A largely helical patch of aromatic and aliphatic side chains, bordered by polar groups, posed the chemical problem: how to cover an oily surface without stranding hydrogen-bonding partners away from water. The target was a cysteine peptidase family C39 domain-containing protein from Thalassolituus, possibly one domain of it. All structures and binding effects described here were computed, and none was measured.

Target sequence: MKWIYSLLLVVSMTVMTASADNAELESSGCAHMLATLLNERVGQTLTEADAFWLLLLNGDVQKIAESNGFSLMDIRLAAKAVGVEARAYRSDDLLLDLAERTRVQNDGPYLLLQDRTDGADRFMLYDGEEEGYVWLRDPFAGKVRVPASEFNGLFVPYVVIIEEQSPGFSGL

Starting 63-residue minibinder: MASELTLKEIAKLIAKVKELFKKNDDYTFDEKVEVAEDVIKLADDSPEDYTFYIEDGKLKVEK

Predicted structure:
């Protein structure tokens, strides 16, 4: 299902206007960031819409409906459906731990969750630290940065990391 | 897909669609997406209770 309106409202079935691409259906950016993460880490060719449907078709749709949002478990199940193992890790010092993981394993980007006080969760990608700033990808604003001194306070103490493709399982 | 449905409403519809797939596990991801998108489009255009079923690998709908 494949068409996108340009800003001039032109529509073609060669590119579908998927509700998840820039839509108001899902305000946390989960599908966008998951597609970006999987495409970059393991060479998938997912659209945001593909990731949206992976999350719904493989995830806990009852809990998604109840919470009006996606969970880390939905992310893991969506990744598993395309043969990818994704894990959530707790960190009491995201700044230190992600810098060390980048230096030692260089297996980013890493998926973060911002639990905003206004109730609007936001998934983002961690791209590294440079010159006193942490570089991030915001699902709506694109590439952004925050001062390293402020980074830990902006995110829940969890990070999702792509570890390996699941051996021998083709997913759905 | 441009839709006025919330994620909550979409998830409720997709729960029903997933029940249809439990009885026949031969569908590819792309086929499941096509069915899901058709259900969402019907609900977005006419928010009525629909009965959905699959016949010959295609979604059928009955009001």
């Amino acid at each position: 299902m494949k068409w996108i309106y340009s800003l001039l409202l032109v529509v073609s079935m060669t590119v579908m206007t998927a509700s998840a691409d820039n839509a108001e259906l899902e305000s946390s950016g989960c599908a966008h960031m998951l597609a970006t993460l999987l495409n970059e880490r393991v060479g998938q060719t997912l659209t945001e819409a593909d990731a949206f449907w992976l999350l719904l078709l493989n995830g806990d749709v009852q809990k998604i409906a109840e919470s009006n949002g996606f969970s880390l478990m939905d992310i893991r199940l969506a990744a598993k459906a395309v043969g990818v193992e994704a894990r959530a890790y707790r960190s009491d010092d995201l700044l230190l731990d992600l810098a060390e993981r980048t230096r030692v394993q260089n297996d980013g980007p890493y998926l973060l969750l911002q639990d905003r006080t206004d109730g609007a969760d936001r998934f983002m990608l961690y791209d590294g630290e440079e010159e006193g700033y942490v570089w991030l990808r915001d699902p709506f604003a694109g590439k952004v940065r925050v001062p390293a001194s402020e980074f830990n306070g902006l995110f829940v103490p969890y990070v999702v990391i792509i570890e390996e493709q699941s051996p021998g399982f083709s997913g759905l | 897909m441009a839709s006025e449905l919330t994620l909550k409403e979409i998830a409720k519809l997709i729960a029903k669609v997933k029940e249809l797939f439990k009885k026949n596990d031969d569908y590819t991801f792309d086929e499941k997406v096509e069915v899901a998108e058709d259900v969402i489009k019907l609900a977005d255009d006419s928010p009525e209770d629909y009965t959905f079923y699959i016949e010959d690998g295609k979604l059928k709908v009955e009001k």

The binder's first helix lay along target F52, W53, L56, V61, I64 and A65, and its second covered W53 and its neighbours. Mutations always refer to the binder, and the residues they contacted belong to the target. Each mutant was compared with the parent sequence, the best design up to that point.

## Mutant 1: E34K, E37L

In the second helix, E34 had no stable contact and E37 rested against W53. This mutant was predicted to bind much less strongly. The binder shifted, with L37 meeting S12 as well as W53, and K34 grazing Y5 and L8. Removing two negative charges may have disturbed the helix's placement.

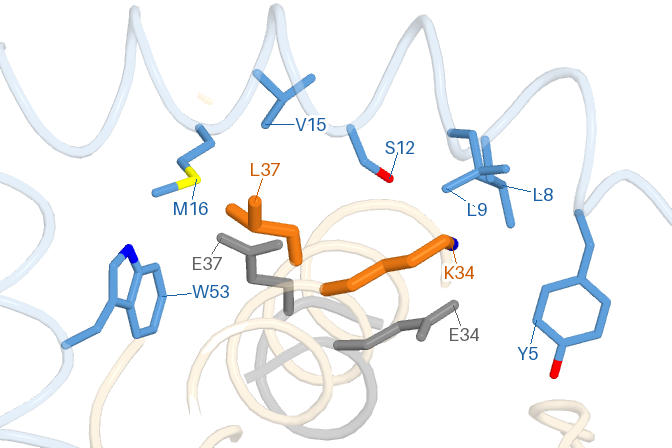
E37L and E34K near target Y5, L8, S12 and W53, with old side chains gray, new ones orange and target residues blue. Throughout, dashed lines are the polar contacts of just the one model drawn; only those that persist from model to model count as bonds in the text.

## Mutant 2: M1Q, I14V, F29I

M1 made a backbone hydrogen bond with T17, I14 touched W53 and L56, and F29 lay against D50, W53, L54 and L57. Together, the mutations made modelled binding far looser. No reliable pose emerged. Smaller side chains at 14 and 29 plausibly left the surface around W53 underfilled.

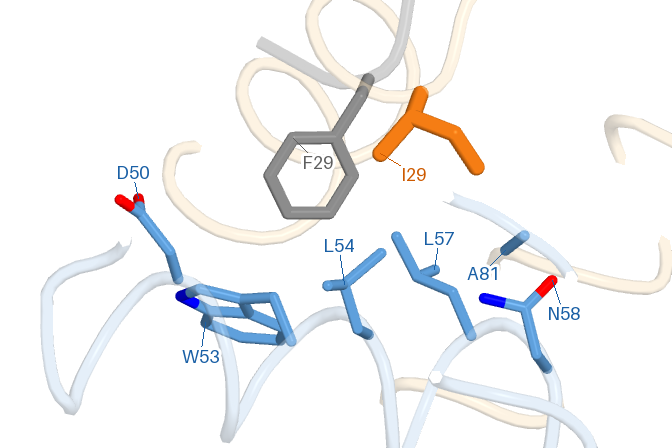
F29I with target D50, W53, L54 and L57.

## Mutant 3: L7W, K8S, I14T

In the first helix, L7 nestled among F52, I64, N68, G69 and F70, K8 touched A65 and hydrogen-bonded through its backbone to N68, and I14 met W53 and L56. A large affinity loss was predicted. In a shifted pose, W7 reached L25 but lost F52 and G69, S8 only brushed A65, and T14 exchanged W53 for V61. Binder A11 also lost I64, suggesting that the bulky indole had displaced the helix.

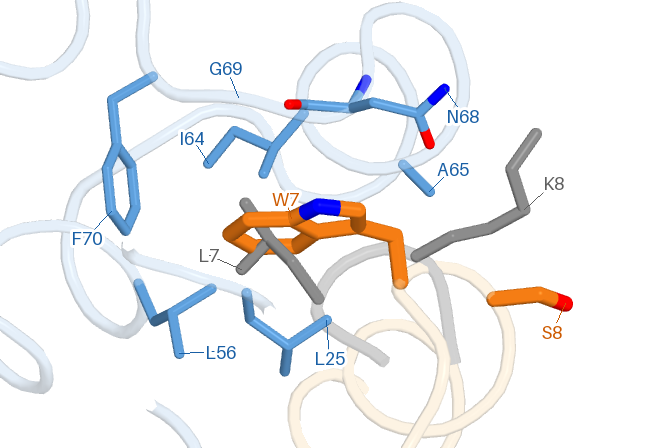
L7W and K8S with target L25, I64, A65, N68 and F70.

## Mutant 4: A15F, F29N

A15 touched V61, while F29 covered D50, W53, L54 and L57. The pair was expected to leave the binder much less able to bind. The pose moved, and F15 still met V61, but N29 held no lasting contact. A small polar amide was probably a poor substitute for a ring on this mostly apolar patch.

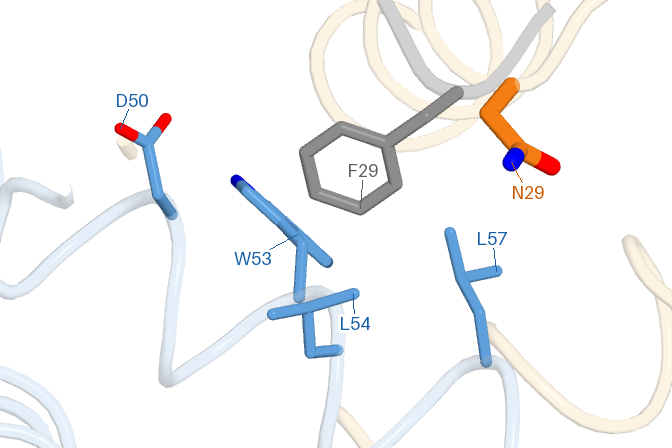
F29N with target D50, W53, L54 and L57.

## Mutant 5: A2S, A11Y

A2 had no stable contact, whereas A11 sat against I64 and A65. These mutations sharply weakened predicted affinity. The binder could not be placed with confidence, most likely because tyrosine overfilled a space suited to a methyl group.

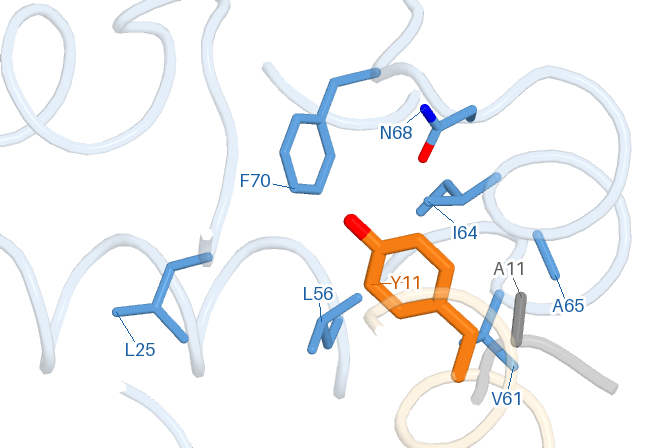
A11Y with target V61, I64, A65 and F70.

## Mutant 6: A11N, A36V

Both alanines faced the target, A11 at I64 and A65 and A36 at W53. The mutant was computed to bind far less strongly. Its pose was unresolved, and added bulk at either close approach could have been responsible.

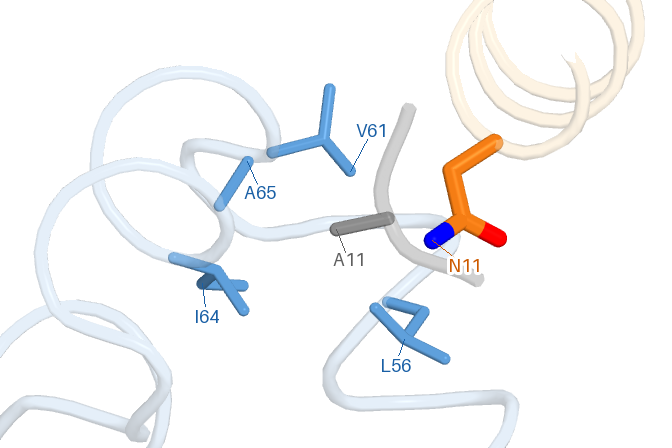
A11N, laid onto the parent pose, with target L56, V61, I64 and A65.

## Mutant 7: M1F, K18Q

M1 bonded to T17 through its backbone. K18 lay along L57 and V61 and donated hydrogen bonds to the backbone of L56, L57 and G59. This mutant was predicted to bind less tightly than the parent sequence. Q18 preserved the lysine's contacts, but F1 found no stable partner, the pose shifted and binder I10 lost L25. The missing positive charge near the target's backbone carbonyls could have mattered.

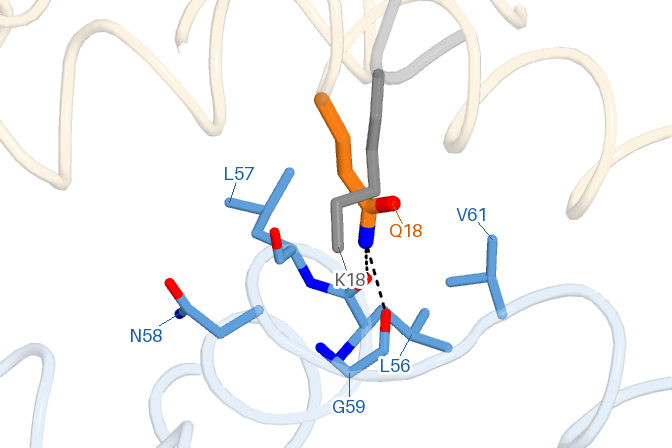
K18Q with target L56, L57, G59 and V61.

## Mutant 8: A2K, L5Y, D56N

Among these loop residues, L5 grazed L25, while A2 and D56 had no stable contacts. Predicted affinity was about unchanged, and the parent sequence was kept. Despite a shift in pose, Y5 still only grazed L25, and K2 and N56 remained free, as expected of peripheral positions.

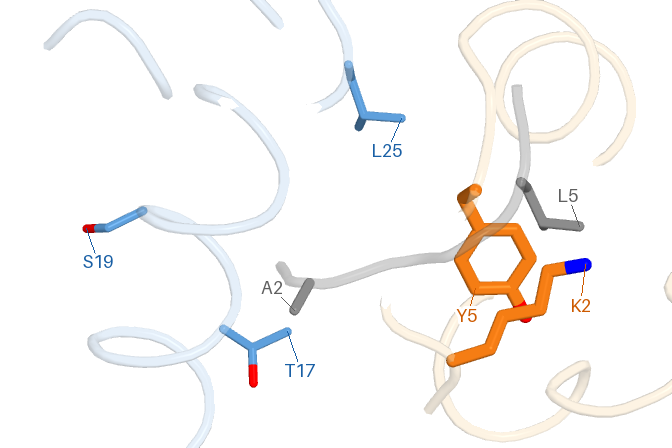
L5Y and A2K with target T17, S19 and L25.

## Mutant 9: A11M, E37V

A11 adjoined I64 and A65, and E37 lay on W53. The mutations were expected to leave the binder far less able to bind. No dependable pose was found. Even flexible methionine may have been too large at 11, although valine could also have unsettled the second helix.

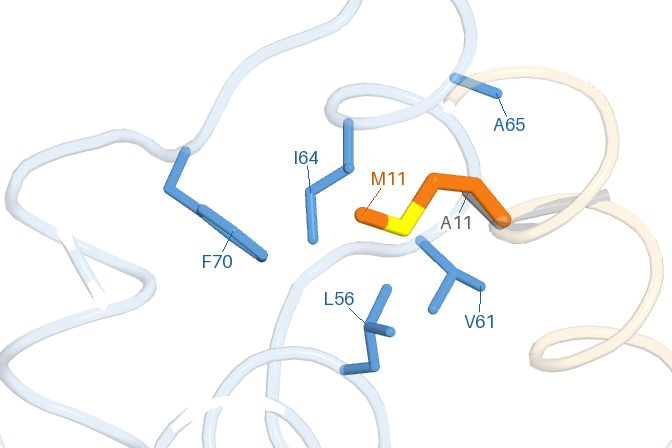
A11M, laid onto the parent pose, with target V61, I64 and A65.

## Mutant 10: K18G, K32Y

K18 hydrogen-bonded to the backbone of L56, L57 and G59, while K32 just brushed L57. This combination greatly weakened predicted affinity. The complex had no convincing arrangement. Glycine removed the side-chain donor and favors helices poorly, either of which might explain the loss.

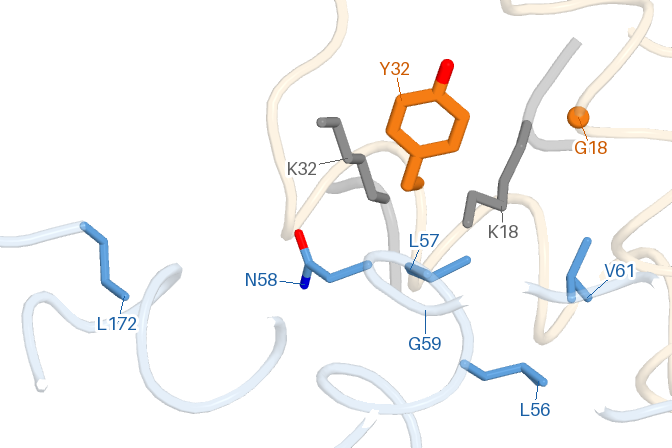
K18G and K32Y with target L56, L57, G59 and L172.

## Mutant 11: M1F, A2K, I14M

M1 bonded to T17, A2 was unengaged, and I14 touched W53 and L56. The mutant was predicted to bind more strongly, and it became the parent sequence. F1 settled against L25 and W53, K2 met D21, and M14 added L57 and V61 to the isoleucine's partners. Binder K32 also engaged L57, while A15 eased away from V61. M1F and A2K had each appeared earlier without a gain, hinting at methionine's longer reach, but no mutant isolated it.

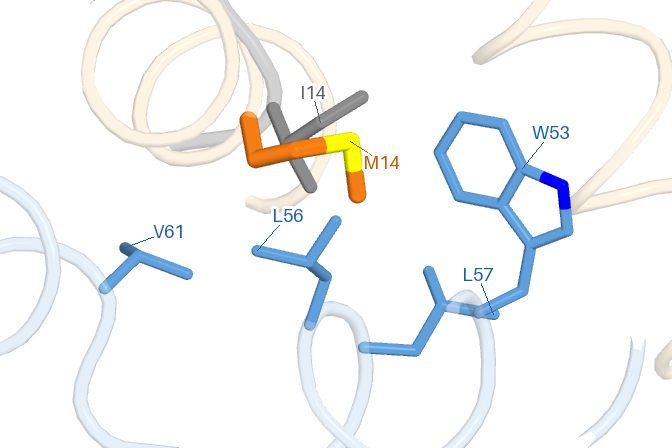
I14M with target W53, L56, L57 and V61.

## Mutant 12: F1L, A11R, A15Q

F1 now touched L25 and W53, A11 met V61, I64 and A65, and A15 grazed V61. Together, the mutations severely loosened modelled binding. No trustworthy pose resulted. Arginine probably brought too much bulk, along with a charge, into the tight apolar space at 11.

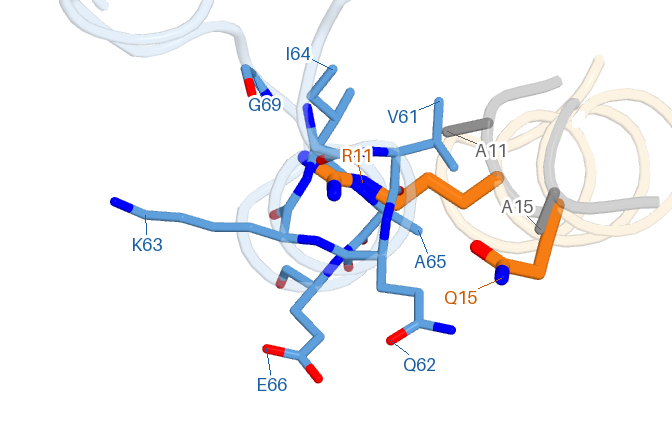
A11R and A15Q, laid onto the parent pose, with target V61, Q62, I64 and A65.

## Mutant 13: F1I, L7Y

F1 rested on L25 and W53, and L7 sat among F52, I64, G69 and F70. The prediction was a large affinity loss. The binder's position was uncertain. As with tryptophan, an aromatic ring may have overfilled the space at 7, though losing F1 could have contributed.

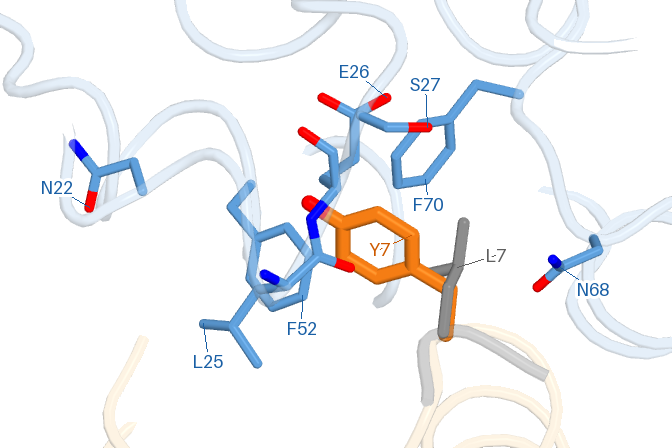
L7Y, laid onto the parent pose, with target L25, F52, N68 and F70.

## Mutant 14: F1W, K18I

F1 contacted L25 and W53, and K18 bonded to the backbone of L56, L57 and G59. The pair was expected to leave the binder less able to bind. W1 added F52, and I18 still touched L57 and V61, but the hydrogen bonds vanished and binder M14 lost L56, L57 and V61. Apolar packing apparently could not replace the polar anchor.

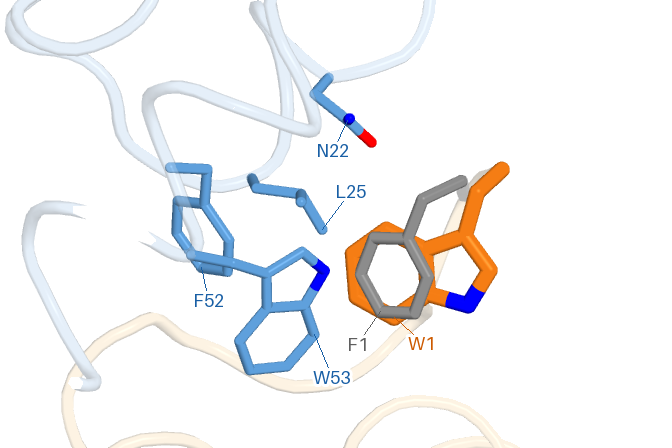
F1W, with the parent binder laid onto the new pose, beside target L25, F52 and W53.

## Mutant 15: M14D, F29W

M14 spanned W53, L56, L57 and V61, and F29 covered D50, W53, L54, L57 and L172. These mutations markedly weakened predicted affinity. In a different pose, W29 kept those partners and hydrogen-bonded to D50, while D14 only skimmed V61 and Q62. The cost of burying a carboxylate seemed the likelier cause.

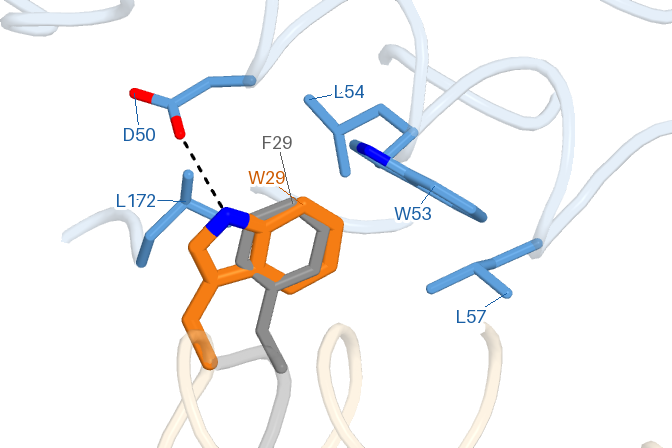
F29W with target D50, W53, L54, L57 and L172.

## Mutant 16: A11I, A15G, E37R

A11 faced V61, I64 and A65, A15 grazed V61, and E37 touched W53. The mutant was computed to bind much less strongly. It had no reliable pose, and crowding at 11, a helix-weakening glycine and a charge reversal were all possible causes.

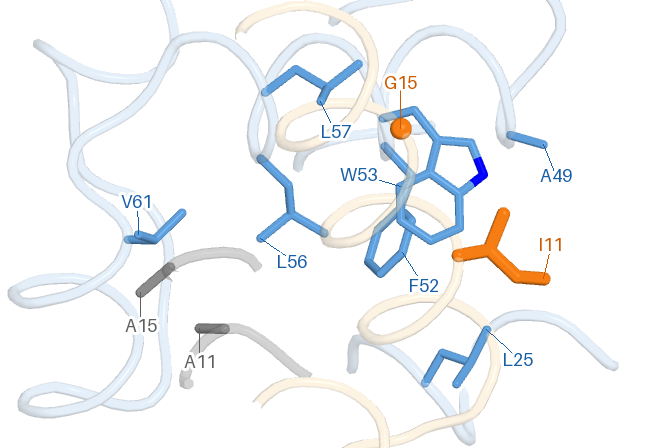
A11I and A15G, laid onto the parent pose, with target F52, W53, L56 and V61.

## Mutant 17: K8N, A15D, K18L

K8 touched and hydrogen-bonded to A65 and N68, A15 grazed V61, and K18 bonded to the backbone of L56, L57 and G59. This mutant was predicted to bind far less tightly than the parent sequence. No pose was credible. Leucine could not supply the donor at 18, and aspartate beside V61 may have compounded the loss.

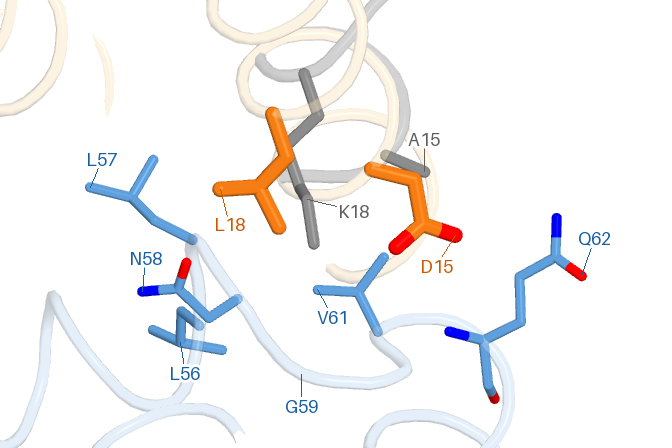
K18L and A15D, laid onto the parent pose, with target L56, L57, G59 and V61.

## Mutant 18: M14A, K18Q, F21L

M14 covered W53, L56, L57 and V61, K18 bonded to the adjacent backbone, and F21 had no stable contact. A large loss of affinity was predicted. Q18 again kept the hydrogen bonds and L21 brushed L57, but A14 reached only L56. Binder F29 and K32 lost L57, and K8 lost its bond to A65, suggesting that a gap at 14 had loosened the wider interface.

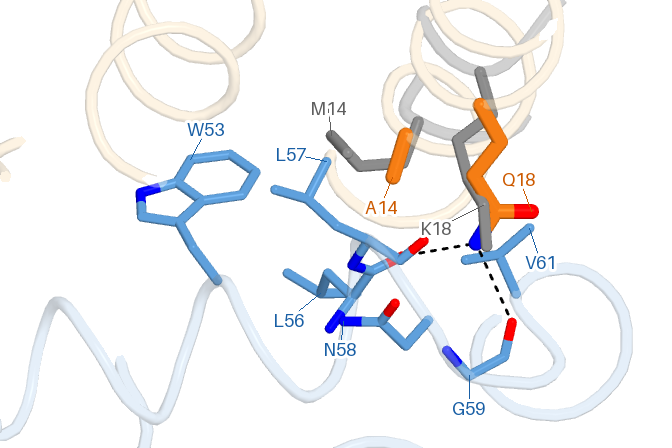
K18Q and M14A with target W53, L56, L57, G59 and V61.

## Mutant 19: K32Q, D44E

In the second helix, K32 touched L57 and D44 had no stable contact. The pair was expected to leave the binder better able to bind, and both mutations were kept. Q32 still touched L57 and E44 remained free, so these contacts did not explain the gain.

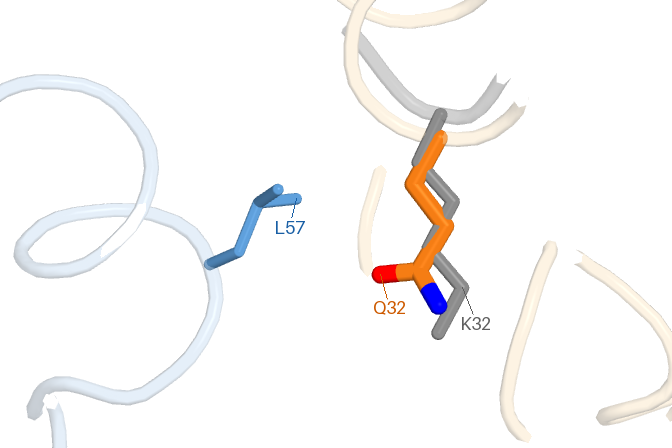
K32Q with target L57.

## The final design

Mutant 19 was the best overall, carrying M1F, A2K, I14M, K32Q and D44E. Its interface was confidently modelled, and it was predicted to bind far better than the starting design.

Final sequence: FKSELTLKEIAKLMAKVKELFKKNDDYTFDEQVEVAEDVIKLAEDSPEDYTFYIEDGKLKVEK

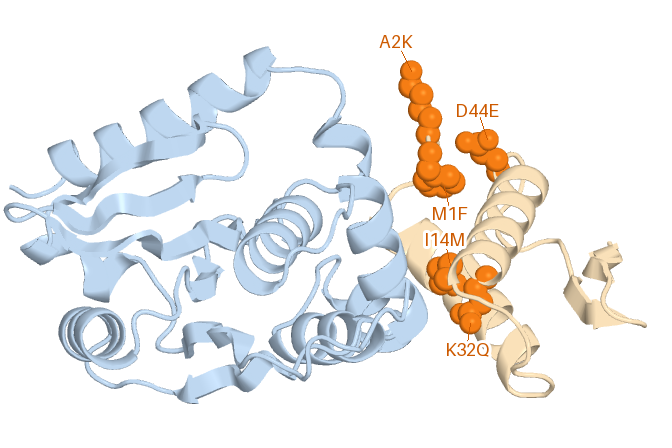
The final complex, with the target pale blue, the binder pale orange and side chains that differ from the start as orange spheres.

Because mutations came in groups, the preferences at single positions remained inferences. The predictions favored a first helix with leucine at 7 against target F52, I64 and F70, a small alanine at 11 against V61, I64 and A65, and a long apolar methionine at 14 spanning W53, L56, L57 and V61. Lysines at 8 and 18 supplied hydrogen bonds at either end, to the target backbone at A65 and at L56, L57 and G59. The second helix was best served by an aromatic F29, with V33, A36, E37 and I40 surrounding target W53, which binder F1 also touched, along with F52.

The predictions disfavored mutants with aromatic rings at 7, anything larger than alanine at 11, smaller or charged residues at 14, no ring at 29, or no side-chain hydrogen-bond donor at 18.